Editing a nanobody against a bacterial toxin

The starting design was a nanobody of 119 residues, a single antibody domain with three binding loops called CDR1, CDR2 and CDR3. Its target was a bacterial toxin, possibly just one domain of it, and how the nanobody sat there could not be predicted with confidence. Every structure and every effect on binding described here was computed rather than measured.

The target sequence: MKTVLFAPEALNDLDDIWLHIAQDSLFRTDRFIDELRGLCEEKLVLFPKMGGARGYLAEGVLAFPHGSYLIYYRVRQAAVEIIRVMHGSVDVENALP

The starting nanobody: QVQLVESGGGLVQAGGSLRLSCTASGRISSIRKIAWFRQAPGKEREFLATVQWDDGSTYYMDSVKGRFTISRDKGKNTVYLQMDSLKPEDTAVYYCTALLGLFRSLVYWGQGTQVTVSS

Backbone model:
């Protein structure tokens, strides 16, 4: 089975998301982050190619939705690498050099 | 693990000032942000302010902007909340939290420090 690895940028994205949702509710922000973890560790590990191809951003990049956010990831030999987690309204081309 | 200890709470009259401290220990090299929350009796915890650990950039909720100042001292592994022009509605238990960008360990909470503002 593959493991899940989070890039440093994705970890910072998760912090920002937690704080953003926490402005309204600590319960909802904890739940949202837990659900996102489950998605990454269960679905993306089991079905790594289920995301939509985003090759125009970088070689091998896929995206999968969770709520209003997109999980950008790449499938490696031993891991699913989470690159970024960004709101669907964000211009990701400027955020992924 | 990260341990957080808040201090500096107490009783103060309206219009007064207090400075809260949040000192981190343990696996602190992974901390990305420190945030302050508060919880008044019968209410949910309310986000107040955050500081980015690396560059010191800050963000404030409108309810405290201009009155509260968050800062950090990396050498002491401490974040401060300077609270000026205190009002009775600022009465609450104040908590700091550390964000490390890990899932369930994203958020570590201190025990809280009581601030009571008398009219």
């Amino acid at each position: 089975m593959k493991t899940v690895l989070f890039a440093p940028e994705a970890l910072n994205d998760l912090d920002d998301i937690w704080l953003h949702i926490a402005q309204d509710s600590l319960f909802r922000t904890d739940r949202f982050i837990d659900e996102l973890r489950g998605l990454c560790e269960e679905k993306l590990v089991l079905f790594p190619k289920m995301g939509g191809a985003r090759g125009y951003l970088a070689e091998g990049v896929l995206a999968f939705p969770h709520g209003s956010y997109l999980i950008y990831y790449r499938v490696r030999q031993a891991a699913v690498e989470i690159i970024r987690v960004m709101h669907g309204s964000v211009d990701v081309e400027n955020a992924l050099p | 693990q990260v341990q957080l200890v808040e201090s500096g709470g107490g009783l103060v009259q309206a219009g007064g000032s207090l400075r809260l401290s949040c000192t981190a220990s343990g696996r602190i090299s992974s901390i990305r942000k420190i945030a302050w929350f508060r919880q008044a009796p019968g209410k949910e915890r309310e986000f107040l302010a955050t500081v980015q650990w690396d560059d010191g950039s800050t963000y404030y909720m409108d309810s405290v902007k201009g009155r509260f100042t968050i800062s950090r001292d990396k050498g002491k592994n401490t974040v401060y909340l300077q609270m000026d022009s205190l009002k009775p509605e600022d009465t609450a238990v104040y908590y700091c939290t550390a964000l490390l960008g890990l899932f369930r360990s994203l958020v570590y909470w201190g025990q809280g420090t009581q601030v009571t503002v008398s009219s």

Residues are numbered sequentially along each chain, not by an antibody scheme. Each mutant was made from, and compared with, the best design so far, called the parent sequence.

G101P, in CDR3, was predicted to be harmless but brought no gain. Proline restricts a backbone that glycine leaves flexible, yet the nanobody had no reliable placement with either residue. The edit was not kept.

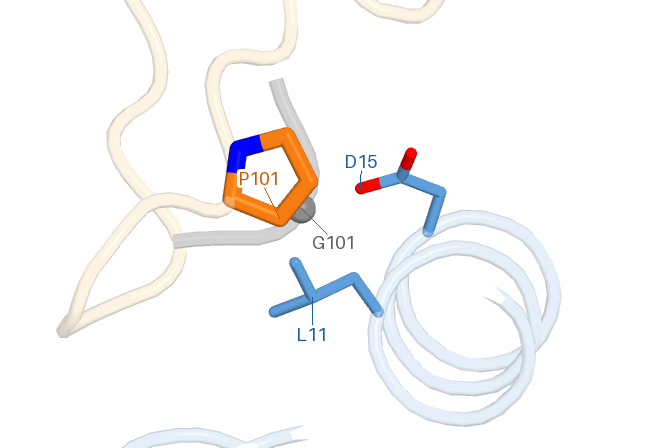
G101P near target L11 and D15, with the old side chain in gray, the new one in orange and target residues in blue. Here and below, any dashes link polar atoms that lie close in one sampled model; the text goes by what most predictions agree on, which may be fewer bonds.

Y59L, in CDR2, made no real difference to predicted binding. Leucine gave up the ring and hydroxyl of tyrosine, but with the pose still uncertain there were no contacts to compare. The parent sequence stayed as it was.

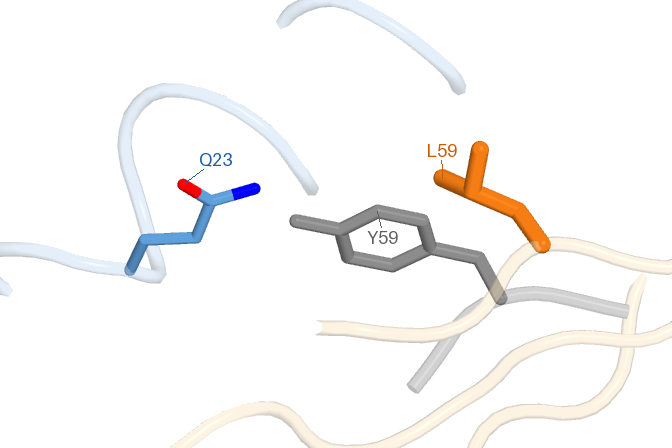
Y59L beside target Q23.

Q52Y, also in CDR2, was predicted to be harmful and was dropped. A flexible amide became a bulky aromatic side chain. Neither version had a dependable pose, so contacts could not explain the loss.

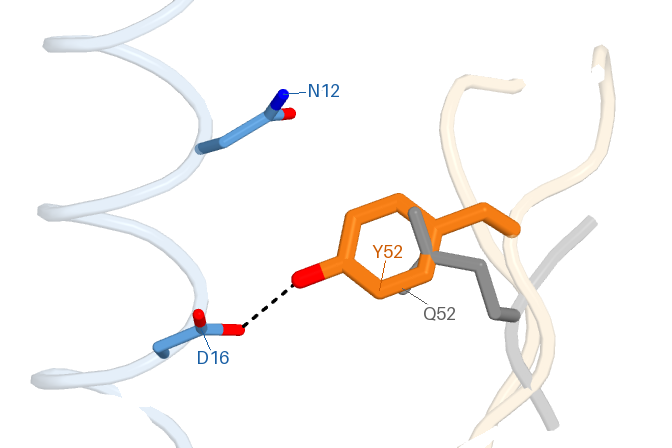
Q52Y with target N12 and D16.

For the CDR3 pair L100K/F103I, the prediction was neutral. One edit put a positive charge in place of a hydrophobic side chain, and the other traded a ring for a branched chain. The placement remained unresolved, and neither edit was retained.

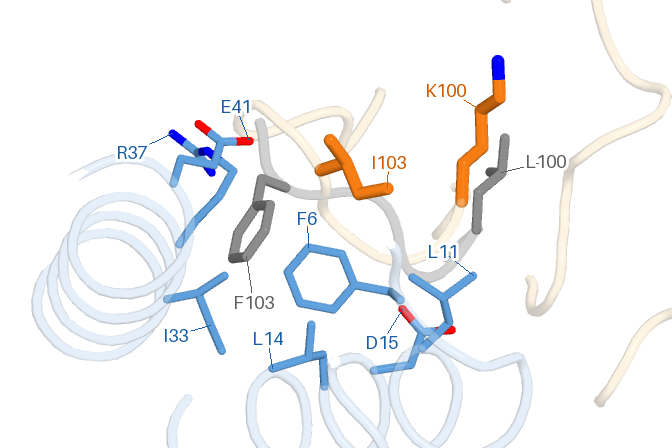
L100K/F103I among target residues including F6, L11, D15 and R37.

A35L, at the end of CDR1, came out as harmful in the prediction. A larger side chain may have crowded its neighbours, although no trustworthy complex was available to support that idea. Alanine stayed.

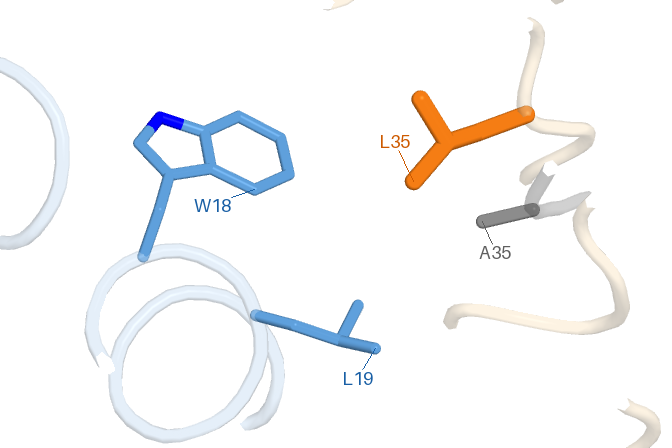
A35L near target W18 and L19.

L99Y, near the start of CDR3, was predicted to do harm and was discarded. Tyrosine is longer, flatter and more polar than leucine, but without a settled pose it was unclear which difference mattered.

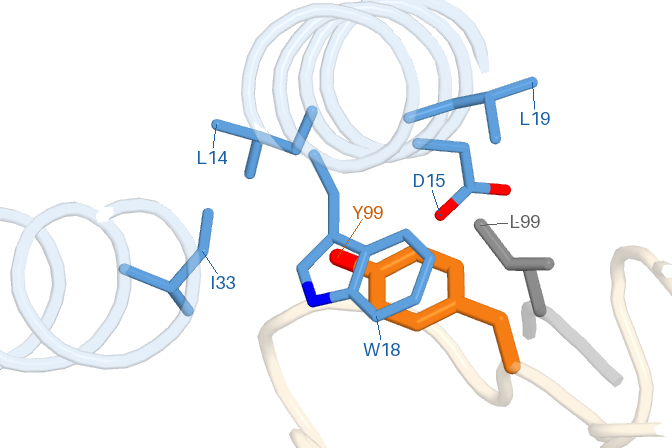
L99Y with target residues including D15, W18 and L19.

The mutant L99I/L106K was computed to be harmless, and no better than the parent sequence. It reshaped one CDR3 leucine and replaced another with a charged residue. The nanobody still found no definite position, and both edits were left behind.

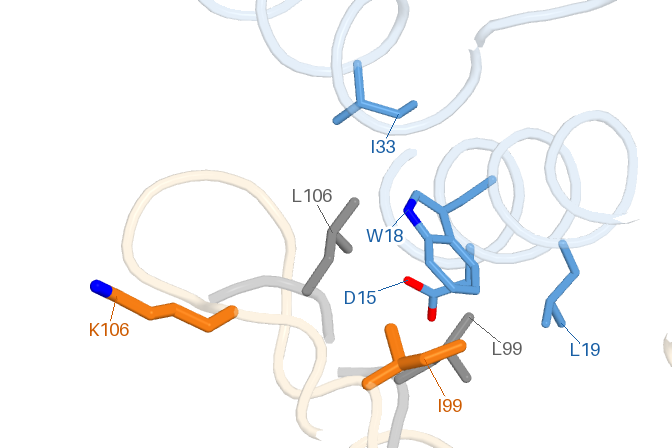
L99I/L106K with target D15, W18, L19 and I33.

R104H, in CDR3, left predicted binding essentially unchanged. Exchanging a long, positive side chain for a shorter, mostly neutral ring did nothing to clarify the pose, so arginine remained.

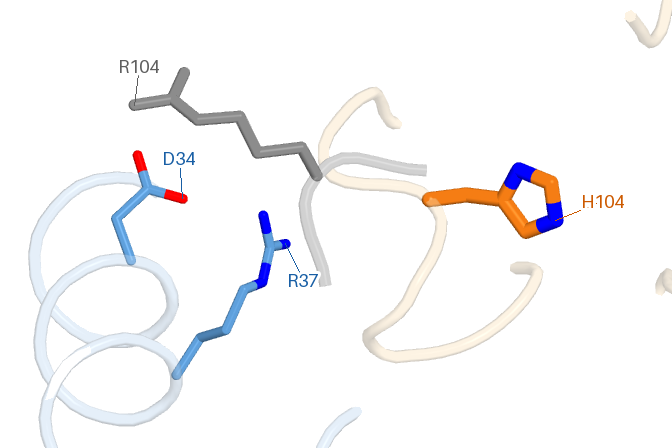
R104H beside target D34 and R37.

L102A/F103Y, at adjacent CDR3 positions, was predicted to be helpful. For the first time the nanobody had a credible pose, lying against a helical surface of the toxin. Its A102 nestled against target L14, W18 and I33, while its Y103 rested on target I33 and D34 and formed a hydrogen bond to D34.

A plausible reading is that the small alanine let the loop approach a hydrophobic patch, while the tyrosine hydroxyl offered a polar contact that phenylalanine could not make. The edits came together, so neither could take the credit alone. Both entered the parent sequence.

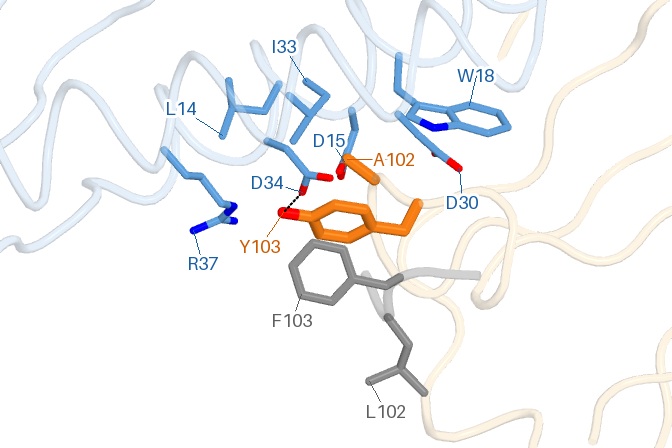
L102A/F103Y, with the old binder laid onto the new pose, near target residues including L14, W18, I33 and D34.

G101R was predicted to be very harmful and was rejected. In the parent sequence, G101 only grazed target D15, and with arginine there the complex could no longer be placed reliably. A positive residue near an aspartate might look attractive, but a salt bridge needs room and suitable geometry. The loop may have depended on the small size or backbone freedom of glycine. Proline had been tolerated here, though only before there was a defined pose to lose.

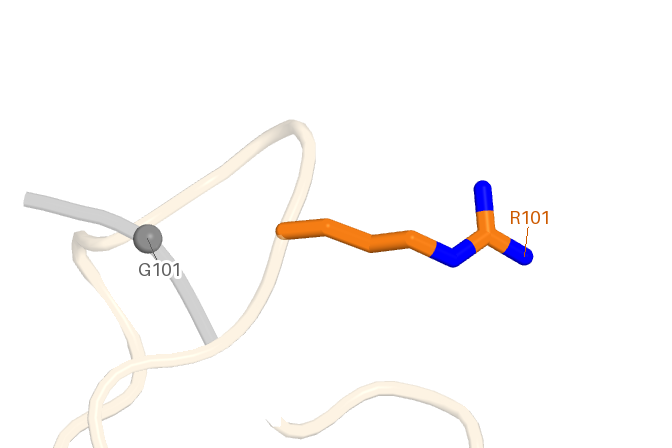
G101R, with the mutant laid onto the earlier design's pose and no target residue close enough to draw.

L99I, now on its own, was harmless by prediction. Isoleucine lay against target D15 and L19 just as leucine had, which suggested that this spot accepted either branching pattern in an aliphatic side chain of that size. With nothing gained, leucine was kept.

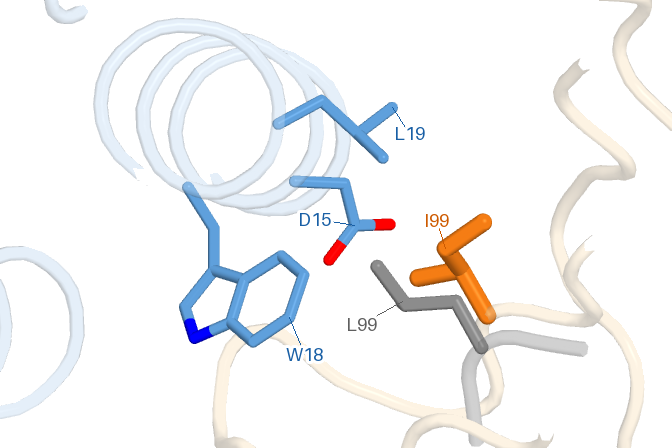
L99I with target D15, W18 and L19.

The computed effect of G101V was harmful. The faint contact of glycine with target D15 gave way to an equally faint one between valine and target L11, and the nanobody shifted. Binder R32 gained a hydrogen bond and packing with target N12, and binder F37 reached target L26. In exchange, binder K33 lost its hydrogen bond to target N12 and its packing on D15, and binder A102 came away from target W18. Bulk at position 101 again seemed to disturb the wider interface, and glycine stayed.

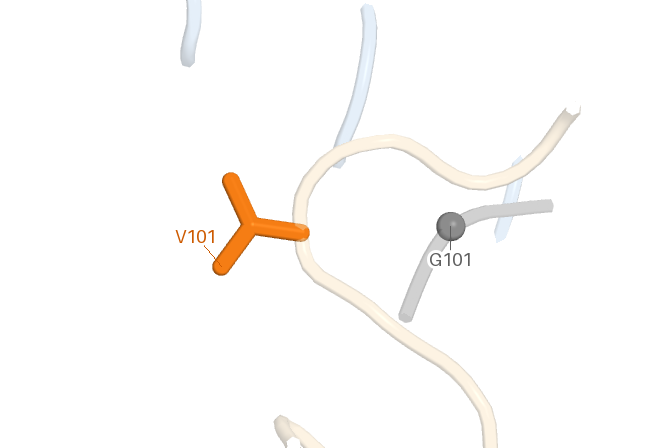
G101V, with the old binder laid onto the new pose and no target residue near enough to show.

Y103Q was predicted to be neither helpful nor harmful. Glutamine leaned on target R37 in place of the tyrosine's contacts with I33 and D34. Hydrogen bonds from binder K33 to target N12 and from the binder R104 backbone to target D30 disappeared, while binder R32, F37 and R45 picked up packing on target L11, W18 and L26, respectively. These gains and losses may have cancelled, and the parent sequence kept its tyrosine.

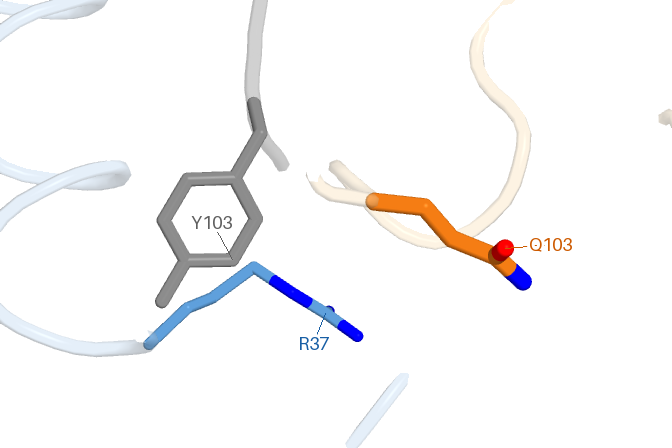
Y103Q beside target R37, with the old binder laid onto the new pose.

S105G, further along CDR3, was computed to be helpful. Serine had made no lasting contact with the toxin, and glycine merely brushed target R37, so the position itself explained little. The larger changes were at binder Y103, which left target D34 and gained packing on target F6, in a strand, and L11, in a helix. Binder R32 also met target L11, and the backbone of binder R104 lost its hydrogen bond to target D30.

Glycine can adopt backbone angles that are costly for other residues, and it probably allowed the loop to seat the tyrosine in a more hydrophobic site. An edit can thus matter through where it lets a neighbour go. S105G was carried forward.

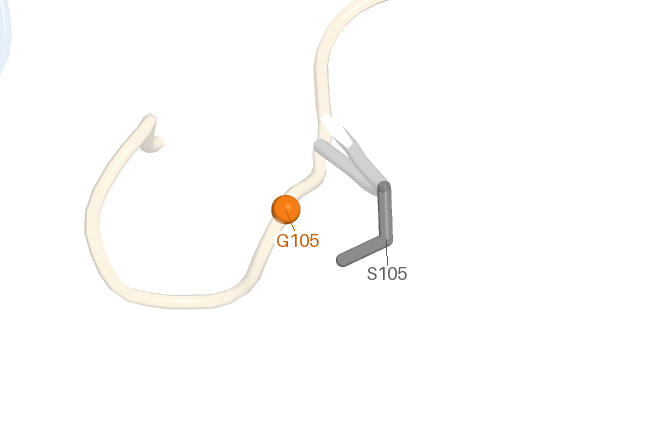
S105G, with the old binder laid onto the new pose and no target residue within drawing distance.

Together, K33R/T50I, in CDR1 and CDR2, were predicted to be harmless without being an improvement. Arginine preserved the lysine's hydrogen bond to target N12 and salt bridge with D16, and added packing on L19. Isoleucine touched target L19 as threonine had. Elsewhere, binder F37 moved from target L19 to L26, binder Y59 and A102 gained contact with target Q23 and I33, and binder R32 and F47 lost contact with target L11 and L19. The result looked like an even trade, and neither edit was adopted.

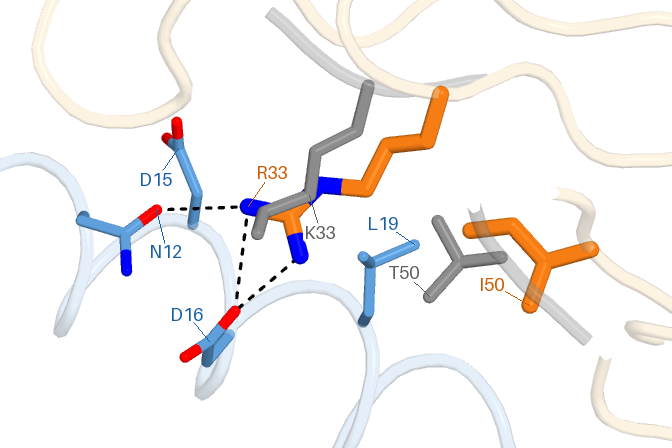
K33R/T50I with target N12, D15, D16 and L19.

Y103W was harmful according to the prediction. In the parent sequence, the tyrosine now lay among target F6, L11, L14, L36 and R37, with a backbone hydrogen bond to R37 and a side-chain hydrogen bond to E41. Tryptophan kept the backbone bond and most of the packing, and it reached target C40, but it lost L11 and the bond to E41.

This site appeared to suit a ring tipped with a hydroxyl better than a larger ring. Glutamine had been tolerated before S105G, when the tyrosine sat elsewhere and perhaps contributed less. Y103 was retained.

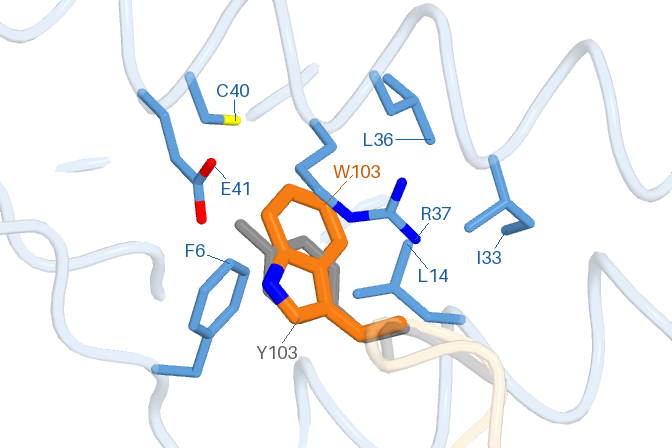
Y103W among target residues including F6, L14, R37, C40 and E41.

K33Y, in CDR1, was predicted to be helpful. Lysine had made a hydrogen bond to target N12 and a salt bridge with D16, whereas tyrosine formed a hydrogen bond to D16 and lay against L19. Next door, binder R32 left target L11 and took over N12, packing against it and bonding to both its side chain and its backbone. Binder F37 and W109 lost contact with target L19 and W18, respectively.

Target D16 and L19 lay about one helical turn apart, and tyrosine has a hydroxyl suited to the acid and a ring suited to the leucine. That match, along with the repositioned R32, probably outweighed the lost salt bridge. K33Y joined the parent sequence.

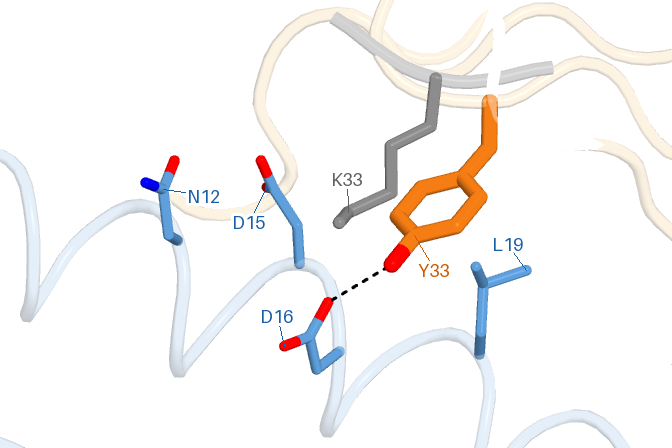
K33Y with target N12, D15, D16 and L19.

For L99G/L100D, in CDR3, the predicted harm was large. Binder L99 had packed against target D15 and W18, and glycine kept only a glancing contact with D15. At position 100, where leucine had scarcely met target D15, aspartate made a backbone hydrogen bond to it but also brought a negative charge close to that acid. Binder R32 lost its packing and salt bridge with target D15, and binder Y33 lost its hydrogen bond to target D16.

New contacts from binder Y33 to target D15 and from binder T97 to target W18 evidently did not compensate. Lost hydrophobic packing and charge repulsion were both plausible causes, and this mutant could not separate them. It was discarded.

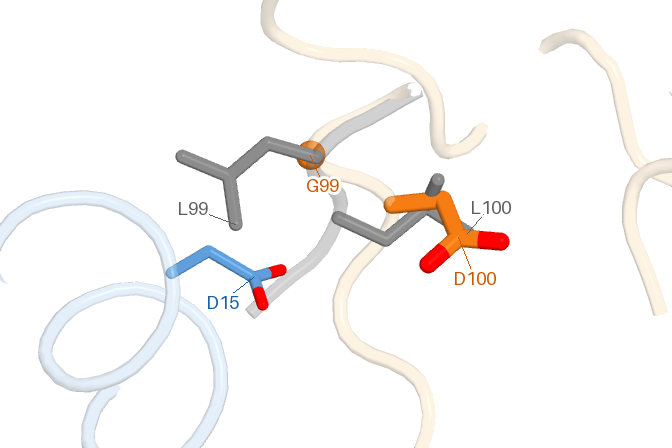
L99G/L100D beside target D15, with the old binder laid onto the new pose.

Y33H was predicted to be harmful. Histidine still rested on target L19 but lacked the tyrosine's hydrogen bond to D16. Binder R32 also lost its salt bridge with target D16 and its hydrogen bond to the backbone of target N12. Lysine, arginine and tyrosine at position 33 had all reached D16, so the histidine was perhaps too short to do the same. Tyrosine stayed.

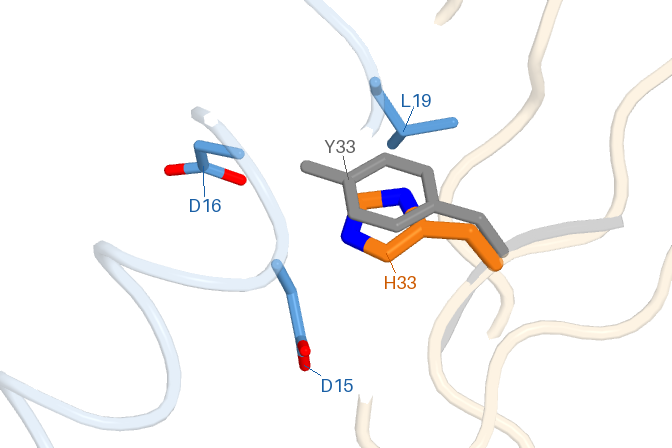
Y33H with target D15, D16 and L19.

The best design overall carried K33Y/L102A/F103Y/S105G. It was predicted to bind far better than the starting nanobody, and its interface was modelled with confidence.

Its sequence: QVQLVESGGGLVQAGGSLRLSCTASGRISSIRYIAWFRQAPGKEREFLATVQWDDGSTYYMDSVKGRFTISRDKGKNTVYLQMDSLKPEDTAVYYCTALLGAYRGLVYWGQGTQVTVSS

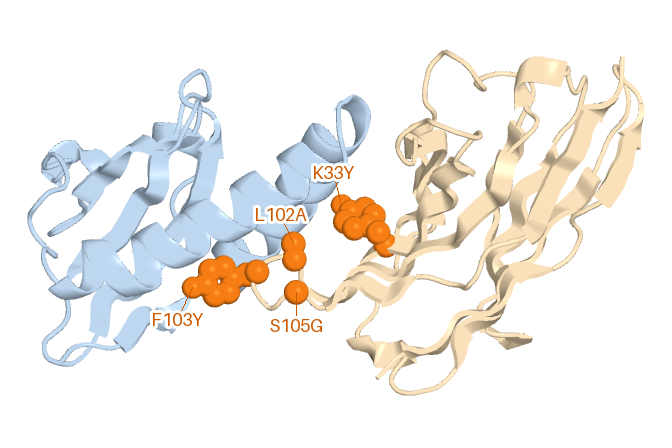
The whole final complex, with the target in pale blue, the binder in pale orange and the side chains that differ from the start as orange spheres.

Against this toxin, the predictions favored a binder whose CDR3 fitted the hydrophobic surface. That meant tyrosine at 103, lying among target F6, L11, L14, L36 and R37 and bonding to E41. Beside it, a small alanine at 102, never tested alone, touched target W18 and I33 and bonded through its backbone to D15. Position 99 suited leucine or isoleucine near target D15, binder V107 helped cover target W18, and glycine was preferred at 101 and 105, probably for the loop shape it allowed.

In CDR1, the predictions favored partners for the polar, acidic stretch of target N12, D15 and D16: arginine at 32 supplied hydrogen bonds and salt bridges, and tyrosine at 33 spanned target D16 and L19. Framework residues F37, R45, F47, M61 and W109, with Y59 of CDR2, completed the interface over target L19, A22, Q23 and L26, although those framework positions were never varied. The predictions argued against valine or arginine at 101, tryptophan at 103, histidine at 33, and removing the side chain at 99 while placing an acid next to target D15. In the starting design, they also disfavored added bulk at 35, 52 and 99.